The target is the proline rich signal peptide protein from Hydrogenovibrio.

Target sequence: MTEQPSTKGMIHIDQLSDYHENQQLKVDAQVNIVLSQRMQDALQHEIPLTFETELQLNERFNFLGLNLTRDRVHILYKTKLYYFTYNGLYFITNLRNGQTQSFESLKEALNTLGTIDNFMLTDLAELHPNTRYTLKLRLKFDPWNLPSPLLIETLISQDWHLSSGWHDVTIQSPSSWY

Starting minibinder sequence: MRRRISRRRLRRKMRAAAGRRFEWLNPDFADSEAGLIRFYERLGFTEDEAEFLIERDGFDPDRWRRYFAFLKDARLRQ

Predicted structure:
Amino acid sequence: MTEQPSTKGMIHIDQLSDYHENQQLKVDAQVNIVLSQRMQDALQHEIPLTFETELQLNERFNFLGLNLTRDRVHILYKTKLYYFTYNGLYFITNLRNGQTQSFESLKEALNTLGTIDNFMLTDLAELHPNTRYTLKLRLKFDPWNLPSPLLIETLISQDWHLSSGWHDVTIQSPSSWY
Amino acid sequence: MRRRISRRRLRRKMRAAAGRRFEWLNPDFADSEAGLIRFYERLGFTEDEAEFLIERDGFDPDRWRRYFAFLKDARLRQ
Repeated sequence: MTEQPSTKGMIHIDQLSDYHENQQLKVDAQVNIVLSQRMQDALQHEIPLTFETELQLNERFNFLGLNLTRDRVHILYKTKLYYFTYNGLYFITNLRNGQTQSFESLKEALNTLGTIDNFMLTDLAELHPNTRYTLKLRLKFDPWNLPSPLLIETLISQDWHLSSGWHDVTIQSPSSWY
Repeated sequence: MRRRISRRRLRRKMRAAAGRRFEWLNPDFADSEAGLIRFYERLGFTEDEAEFLIERDGFDPDRWRRYFAFLKDARLRQ
């Protein structure tokens, strides 16, 4: 009996946490990213894969007994993962700041892609005291940045449908941020 | 003479093309832009839509041959 290789990928948010430091609200997260075999094969053909990281901070407020919600912070950025056959290295380019890192293995690259460390979300001065906030994170594969002939395949194939979905944590602001 | 493409219509055509098999795919389609236009026309796109897609991705025969090899490889992995 021959073991089948895993063909399904997954993205799962293992940890999302907030803290405040130096008058800033900051975020840490760990996202577990496993590519499907099809996506790994795409990298081996030197086809870059684009991922999208989306962070939101929603504010709840009460007006005359009604609970209402509004967006306070919305951050979205893209990260490109690619491979060069000639040197056998994986690269990550953060399209928000243009910086590139290289890795000897896909696992190291994916671990780095899935790590959010000490991310400054907003200044505390932008937030209200005694207010409920919801911090939301989603990391997903973005097929719309693929070359057009490959994009067609992704519209129906589950091998390309990788998303963590939204992961939420509640933040209750104190009576004073200072 | 601007290429005016409905993004909504283009997305619908791409979804319709997604279920098609690529066994007819010939690497010679990547030899020229005219070949790439024929590739897209076989998938149901107009010449203007094909030109829009090629312009977005750029024309480089080596890259397009790599794309086509990857597309065919998916059909033979079963």

All structures and binding outcomes here are computed predictions, not measurements.

Q: Binder Tyr67, in helix 5, rests against target Ile47, Pro147, Pro149 and Leu150. How does the Y67W variant compare with its parent sequence, the best design so far, in predicted binding?

A: Roughly level, so the edit is dropped. Trp67 keeps the isoleucine and prolines but loses Leu150, while binder Phe68 reaches Pro149 and binder Tyr40 hydrogen-bonds to target Ser148. Either ring seems to suit this nonpolar patch.

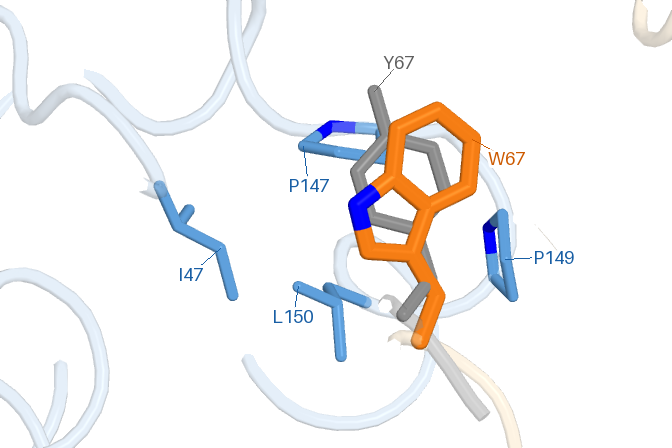
Y67W beside target Ile47, Pro147, Pro149 and Leu150, with the old side chain gray, the new one orange and target residues blue. Each close-up shows one of several predicted models, with close polar atoms joined by dashes; the discussion ignores those that don't recur across predictions.

Q: Binder Phe22, in helix 1, has no lasting contact with the target. Does F22Y reduce predicted affinity?

A: No, it raises it, and F22Y joins the parent sequence. Tyr22 makes no lasting contact either, so the contacts do not explain the gain.

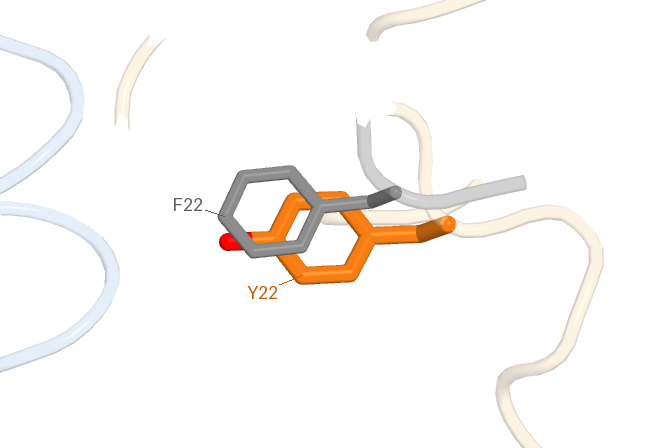
F22Y, with no target residue close enough to draw.

Q: Binder Met14, in helix 1, lies against target Leu151 and Ile152. What does M14K do to predicted affinity?

A: It lowers it, so methionine stays. Lys14 loses both contacts, and binder Ala18 comes away from target Ile152 and Ile156. A charged tip probably fits poorly on this hydrophobic surface.

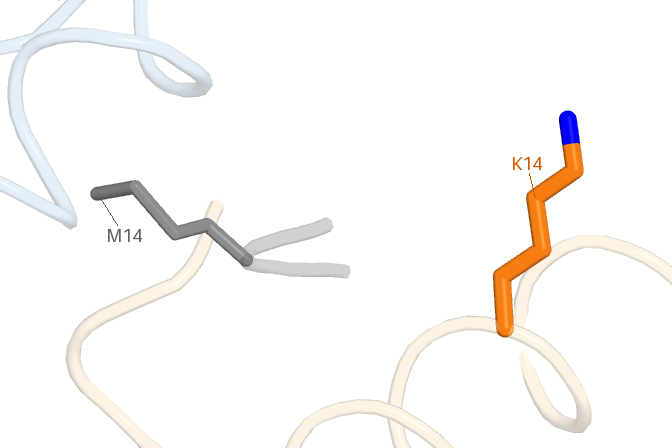
M14K, with the old binder overlaid on the new pose and no target residue near enough to show.

Q: Binder Asp57, in helix 4, touches target Pro147 and Ser148, hydrogen-bonding to the serine's backbone and side chain. Going by predicted binding, keep or toss D57E?

A: Toss; modelled binding worsens sharply. Glu57 retains the backbone bond but loses the one to the side chain. Binder Arg56 also lets go of Ser148, although binder Tyr40 and Leu53 gain bonds to it. The extra methylene likely pushes the carboxylate out of register.

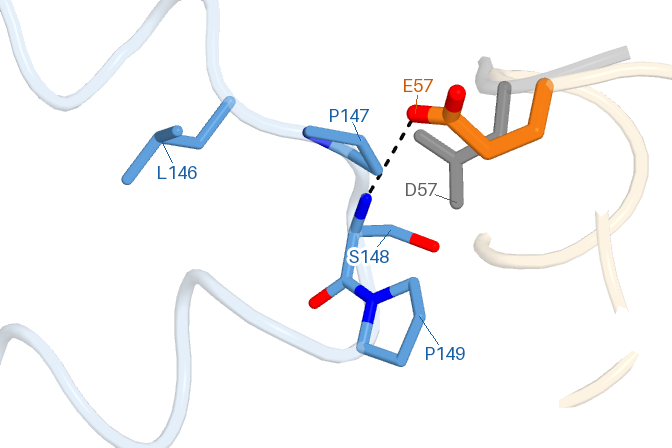
D57E beside target Leu146, Pro147, Ser148 and Pro149.

Q: Binder Arg66, in helix 5, forms a salt bridge with target Glu46. Is R66V expected to engage the target more strongly?

A: No, less strongly, and it is discarded. Val66 touches target His45 but cannot pair with Glu46, and a bridge from binder Arg77 to target Asp41 also disappears. Losing these charge pairs is the likely cost.

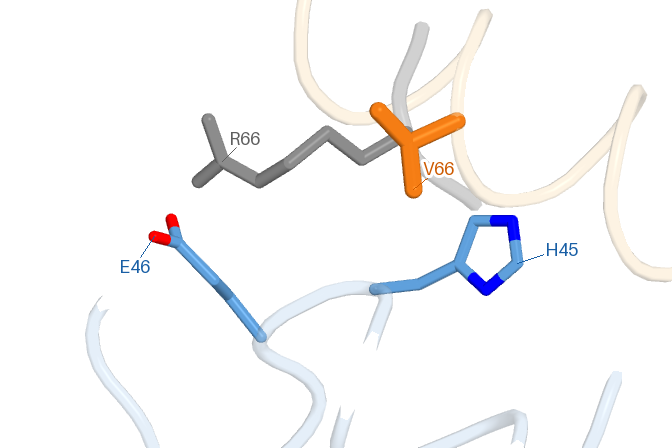
R66V beside target His45 and Glu46.

Q: Binder Phe70, in helix 5, contacts target Arg38, Asp41, Ala42, His45, Ile47, Leu150 and Trp160, and its backbone hydrogen-bonds to Arg38. True or false: F70A is predicted to weaken binding.

A: False; it barely shifts, and the parent sequence stands. Ala70 keeps only the Arg38 bond and the His45 contact. For all its neighbours, the ring apparently contributes little.

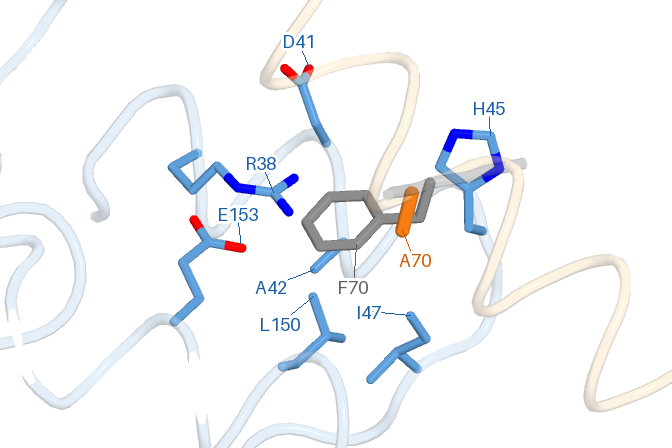
F70A among target Arg38, Asp41, Ala42, His45, Ile47, Leu150 and Glu153.

Q: Back at binder Arg66, which pairs with target Glu46, how does R66K stack up against the parent sequence in predicted binding?

A: About even, so arginine remains. Lys66 lies against Glu46 and preserves the salt bridge. Set beside valine, this suggests that a long, positive side chain is what counts in this pose.

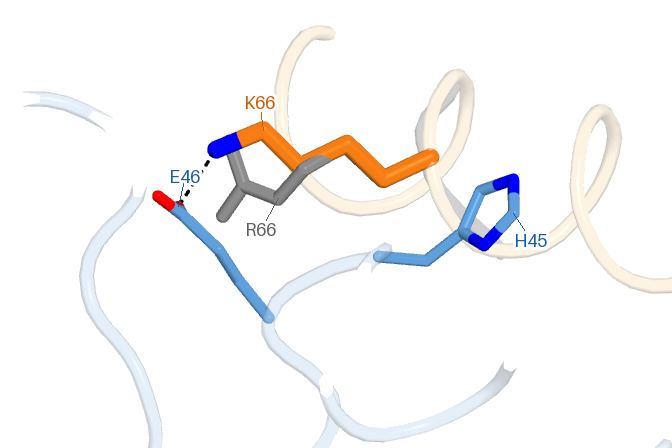
R66K beside target His45 and Glu46.

Q: Binder Phe70 occupies the pocket lined by target Ala42, His45, Ile47 and Leu150, with its backbone bonded to Arg38. Does F70N reduce predicted affinity?

A: No, it leaves it much as it was, and is not adopted. Asn70 hydrogen-bonds to Arg38 and touches Ala42, His45 and Ile47. The site appears to accept a small polar residue too.

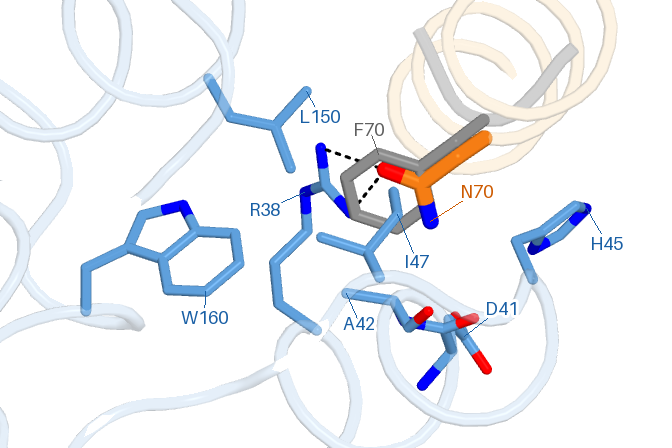
F70N among target Arg38, Asp41, Ala42, His45, Ile47, Leu150 and Trp160.

Q: The ring of binder Phe70 reaches from target Arg38 to Trp160. What does F70W do to predicted affinity?

A: It lowers it greatly, so phenylalanine stays. Trp70 touches Asp41, Ala42, His45, Ile47 and Leu150 but loses Trp160 and Arg38. Phenylalanine, alanine and asparagine all hydrogen-bond to Arg38, so the indole may be too bulky to sit where that bond can form.

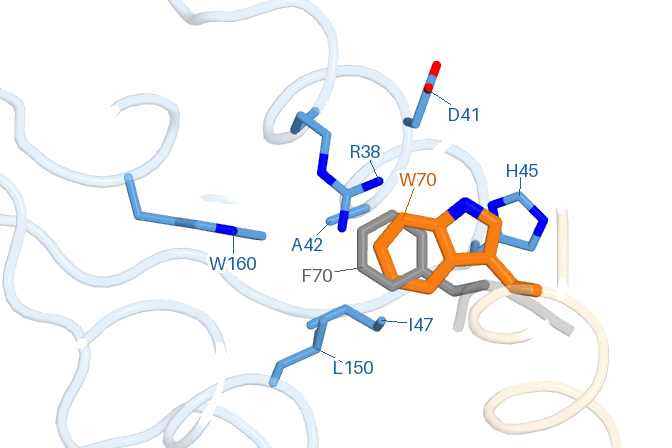
F70W among target Arg38, Asp41, Ala42, His45, Ile47, Leu150 and Trp160.

Q: Binder Ala18, in helix 1, nestles against target Ile152 and Ile156. On predicted binding, keep or toss A18M?

A: Toss; the prediction worsens. Met18 touches only Ile156. Although methionine is hydrophobic, its length probably prevents the close approach that alanine allows.

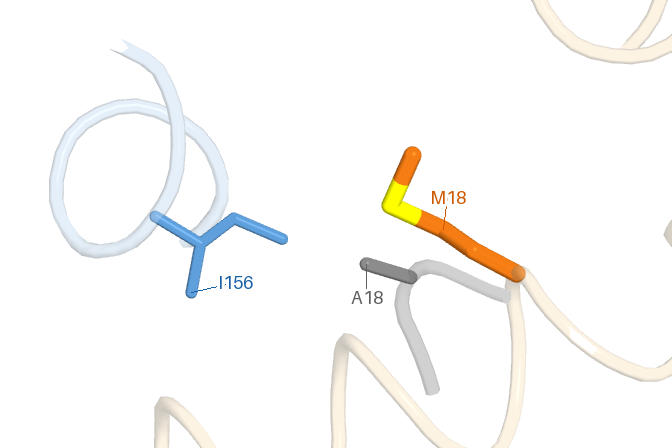
A18M beside target Ile156, with the old binder overlaid on the new pose.

Q: Binder Arg21, in helix 1, has no persistent target partner. Is R21L expected to engage the target more strongly?

A: Yes, more strongly, and R21L joins F22Y in the parent sequence. Leu21 settles against target Glu153, which binder Tyr22 now touches and hydrogen-bonds to. Binder Arg66 gains target His45, while binder Ala18 and Phe39 lose target Ile152 and Pro149, respectively. Leucine may reseat the helix so that the tyrosine hydroxyl finds a partner.

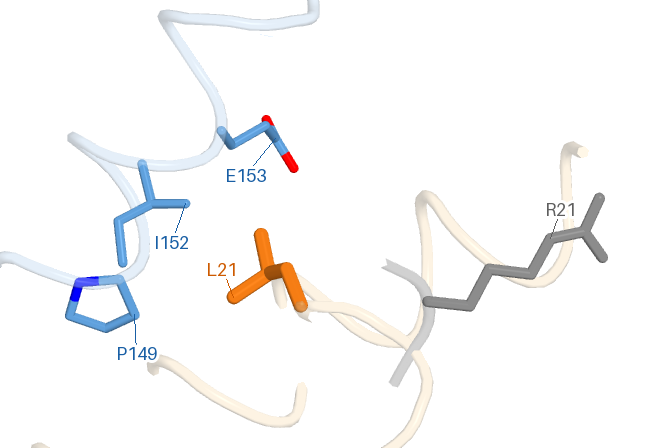
R21L near target Pro149, Ile152 and Glu153, with the old binder overlaid on the new pose.

Q: In this parent sequence, binder Tyr67 touches target Ile47, Pro147 and Leu150. True or false: Y67W now weakens predicted binding.

A: False; it hardly moves, and tyrosine is retained. Trp67 covers the same residues, while binder Tyr40 replaces binder Arg56 in bonding to target Ser148. Again the rings seem interchangeable.

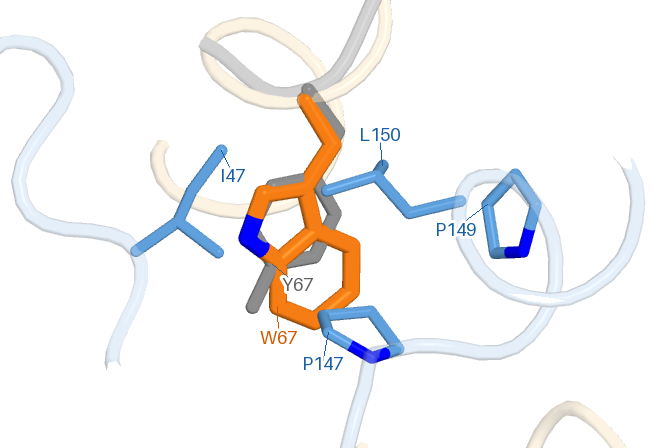
Y67W beside target Ile47, Pro147, Pro149 and Leu150.

Q: Binder Arg11, in helix 1, leans on target Leu155. How does the R11E variant compare with the parent sequence in predicted binding?

A: Roughly level, so it is not carried forward. Glu11 keeps Leu155 and adds target Trp144, and binder Met14 reaches target Ser148. The contact probably relies on the side chain's carbon stem more than its charge.

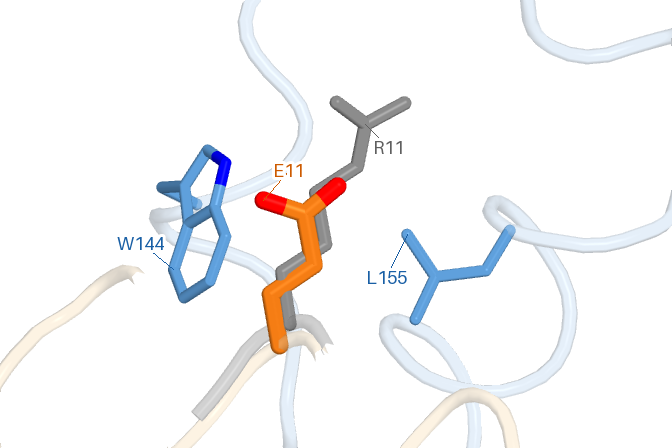
R11E beside target Trp144 and Leu155.

Q: Binder Leu10, in helix 1, only grazes target Trp144. Does L10H reduce predicted affinity?

A: No, it is essentially unchanged, and leucine stays. His10 has no lasting contact, and binder Met14 and Arg66 slip off target Leu151 and His45, respectively. Position 10 seems too peripheral to matter much.

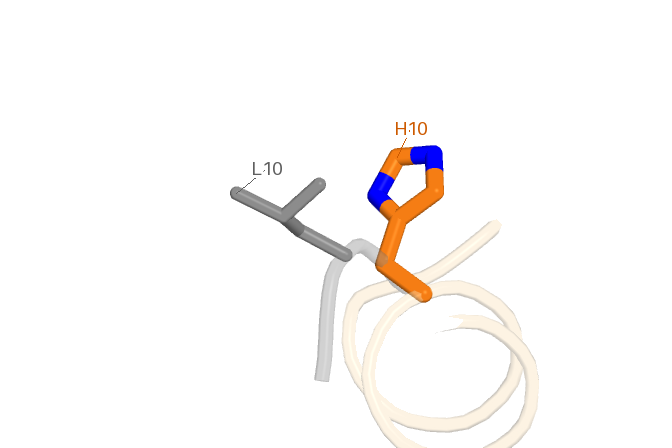
L10H, with the old binder overlaid on the new pose and no target residue near enough to show.

Q: Binder Arg56, in helix 4, hydrogen-bonds to target Ser148 and the backbone of Trp144 and Leu146. What does R56H do to predicted affinity?

A: It lowers it, and the edit is rejected. His56 merely brushes Ser148, and among other shifts binder Phe70 loses its bond to target Arg38. Histidine probably lacks the reach and multiple donors needed to grip the loop backbone. Those bonds may matter most, since Y67W removes the Ser148 bond without a predicted penalty.

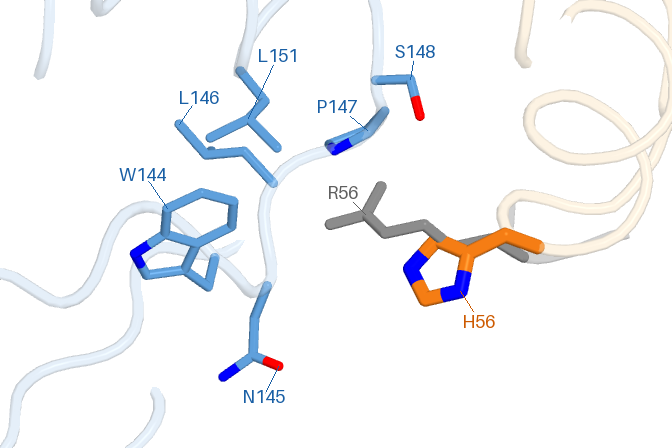
R56H beside target Trp144, Asn145, Leu146, Pro147, Ser148 and Leu151.

Q: Binder Arg12, in helix 1, makes no sustained contact with the target. For predicted binding, keep or toss R12A?

A: Either; modelled binding is about the same, so the parent sequence stands. Ala12 also stays clear of the target, and binder Arg66 loses target His45. Position 12 appears to lie outside the interface.

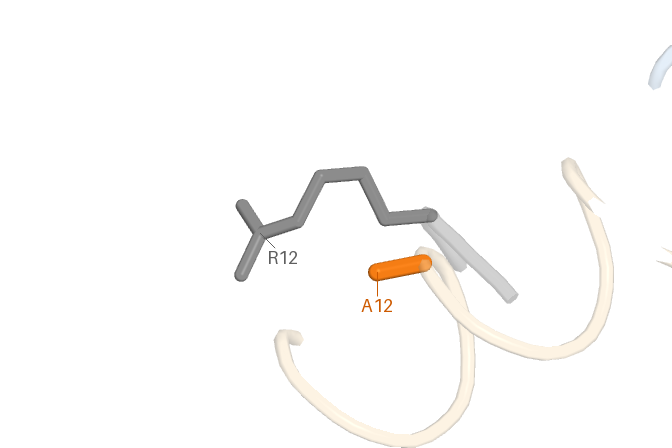
R12A, with no target residue close enough to draw.

The best design overall is F22Y+R21L, predicted to bind far better than the start, with a confidently modelled interface.

Final sequence: MRRRISRRRLRRKMRAAAGRLYEWLNPDFADSEAGLIRFYERLGFTEDEAEFLIERDGFDPDRWRRYFAFLKDARLRQ

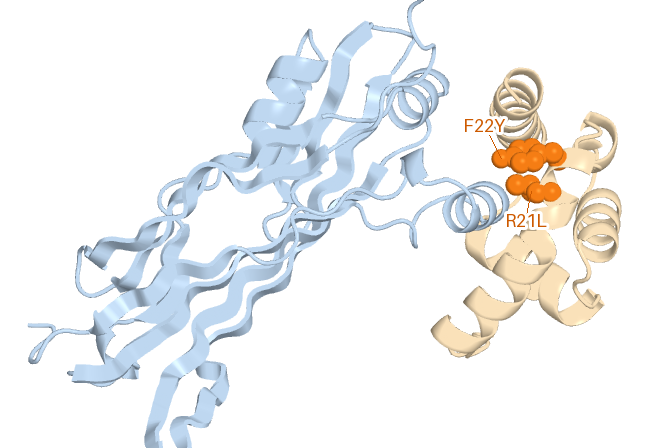
The final complex, with the target pale blue, the binder pale orange and the side chains that differ from the start as orange spheres.

The predictions favor precise hydrogen bonding to the target's Trp144 to Ser148 stretch, with aspartate at binder position 57 and arginine at 56. Along the target helix that follows, they favor hydrophobic Met14 against Leu151 and Ile152, small Ala18 against Ile156, and Leu21 with Tyr22 at Glu153.

In binder helix 5, either tyrosine or tryptophan serves at 67, and position 70 accepts phenylalanine, alanine or asparagine, each bonded to target Arg38. Arginine or lysine is favored at 66, although the final model no longer shows the salt bridge to target Glu46. Binder positions 10, 11 and 12 tolerate the edits tried. The predictions argue most strongly against lengthening Asp57 or enlarging Phe70, and also against lysine at 14, methionine at 18, histidine at 56 and valine at 66.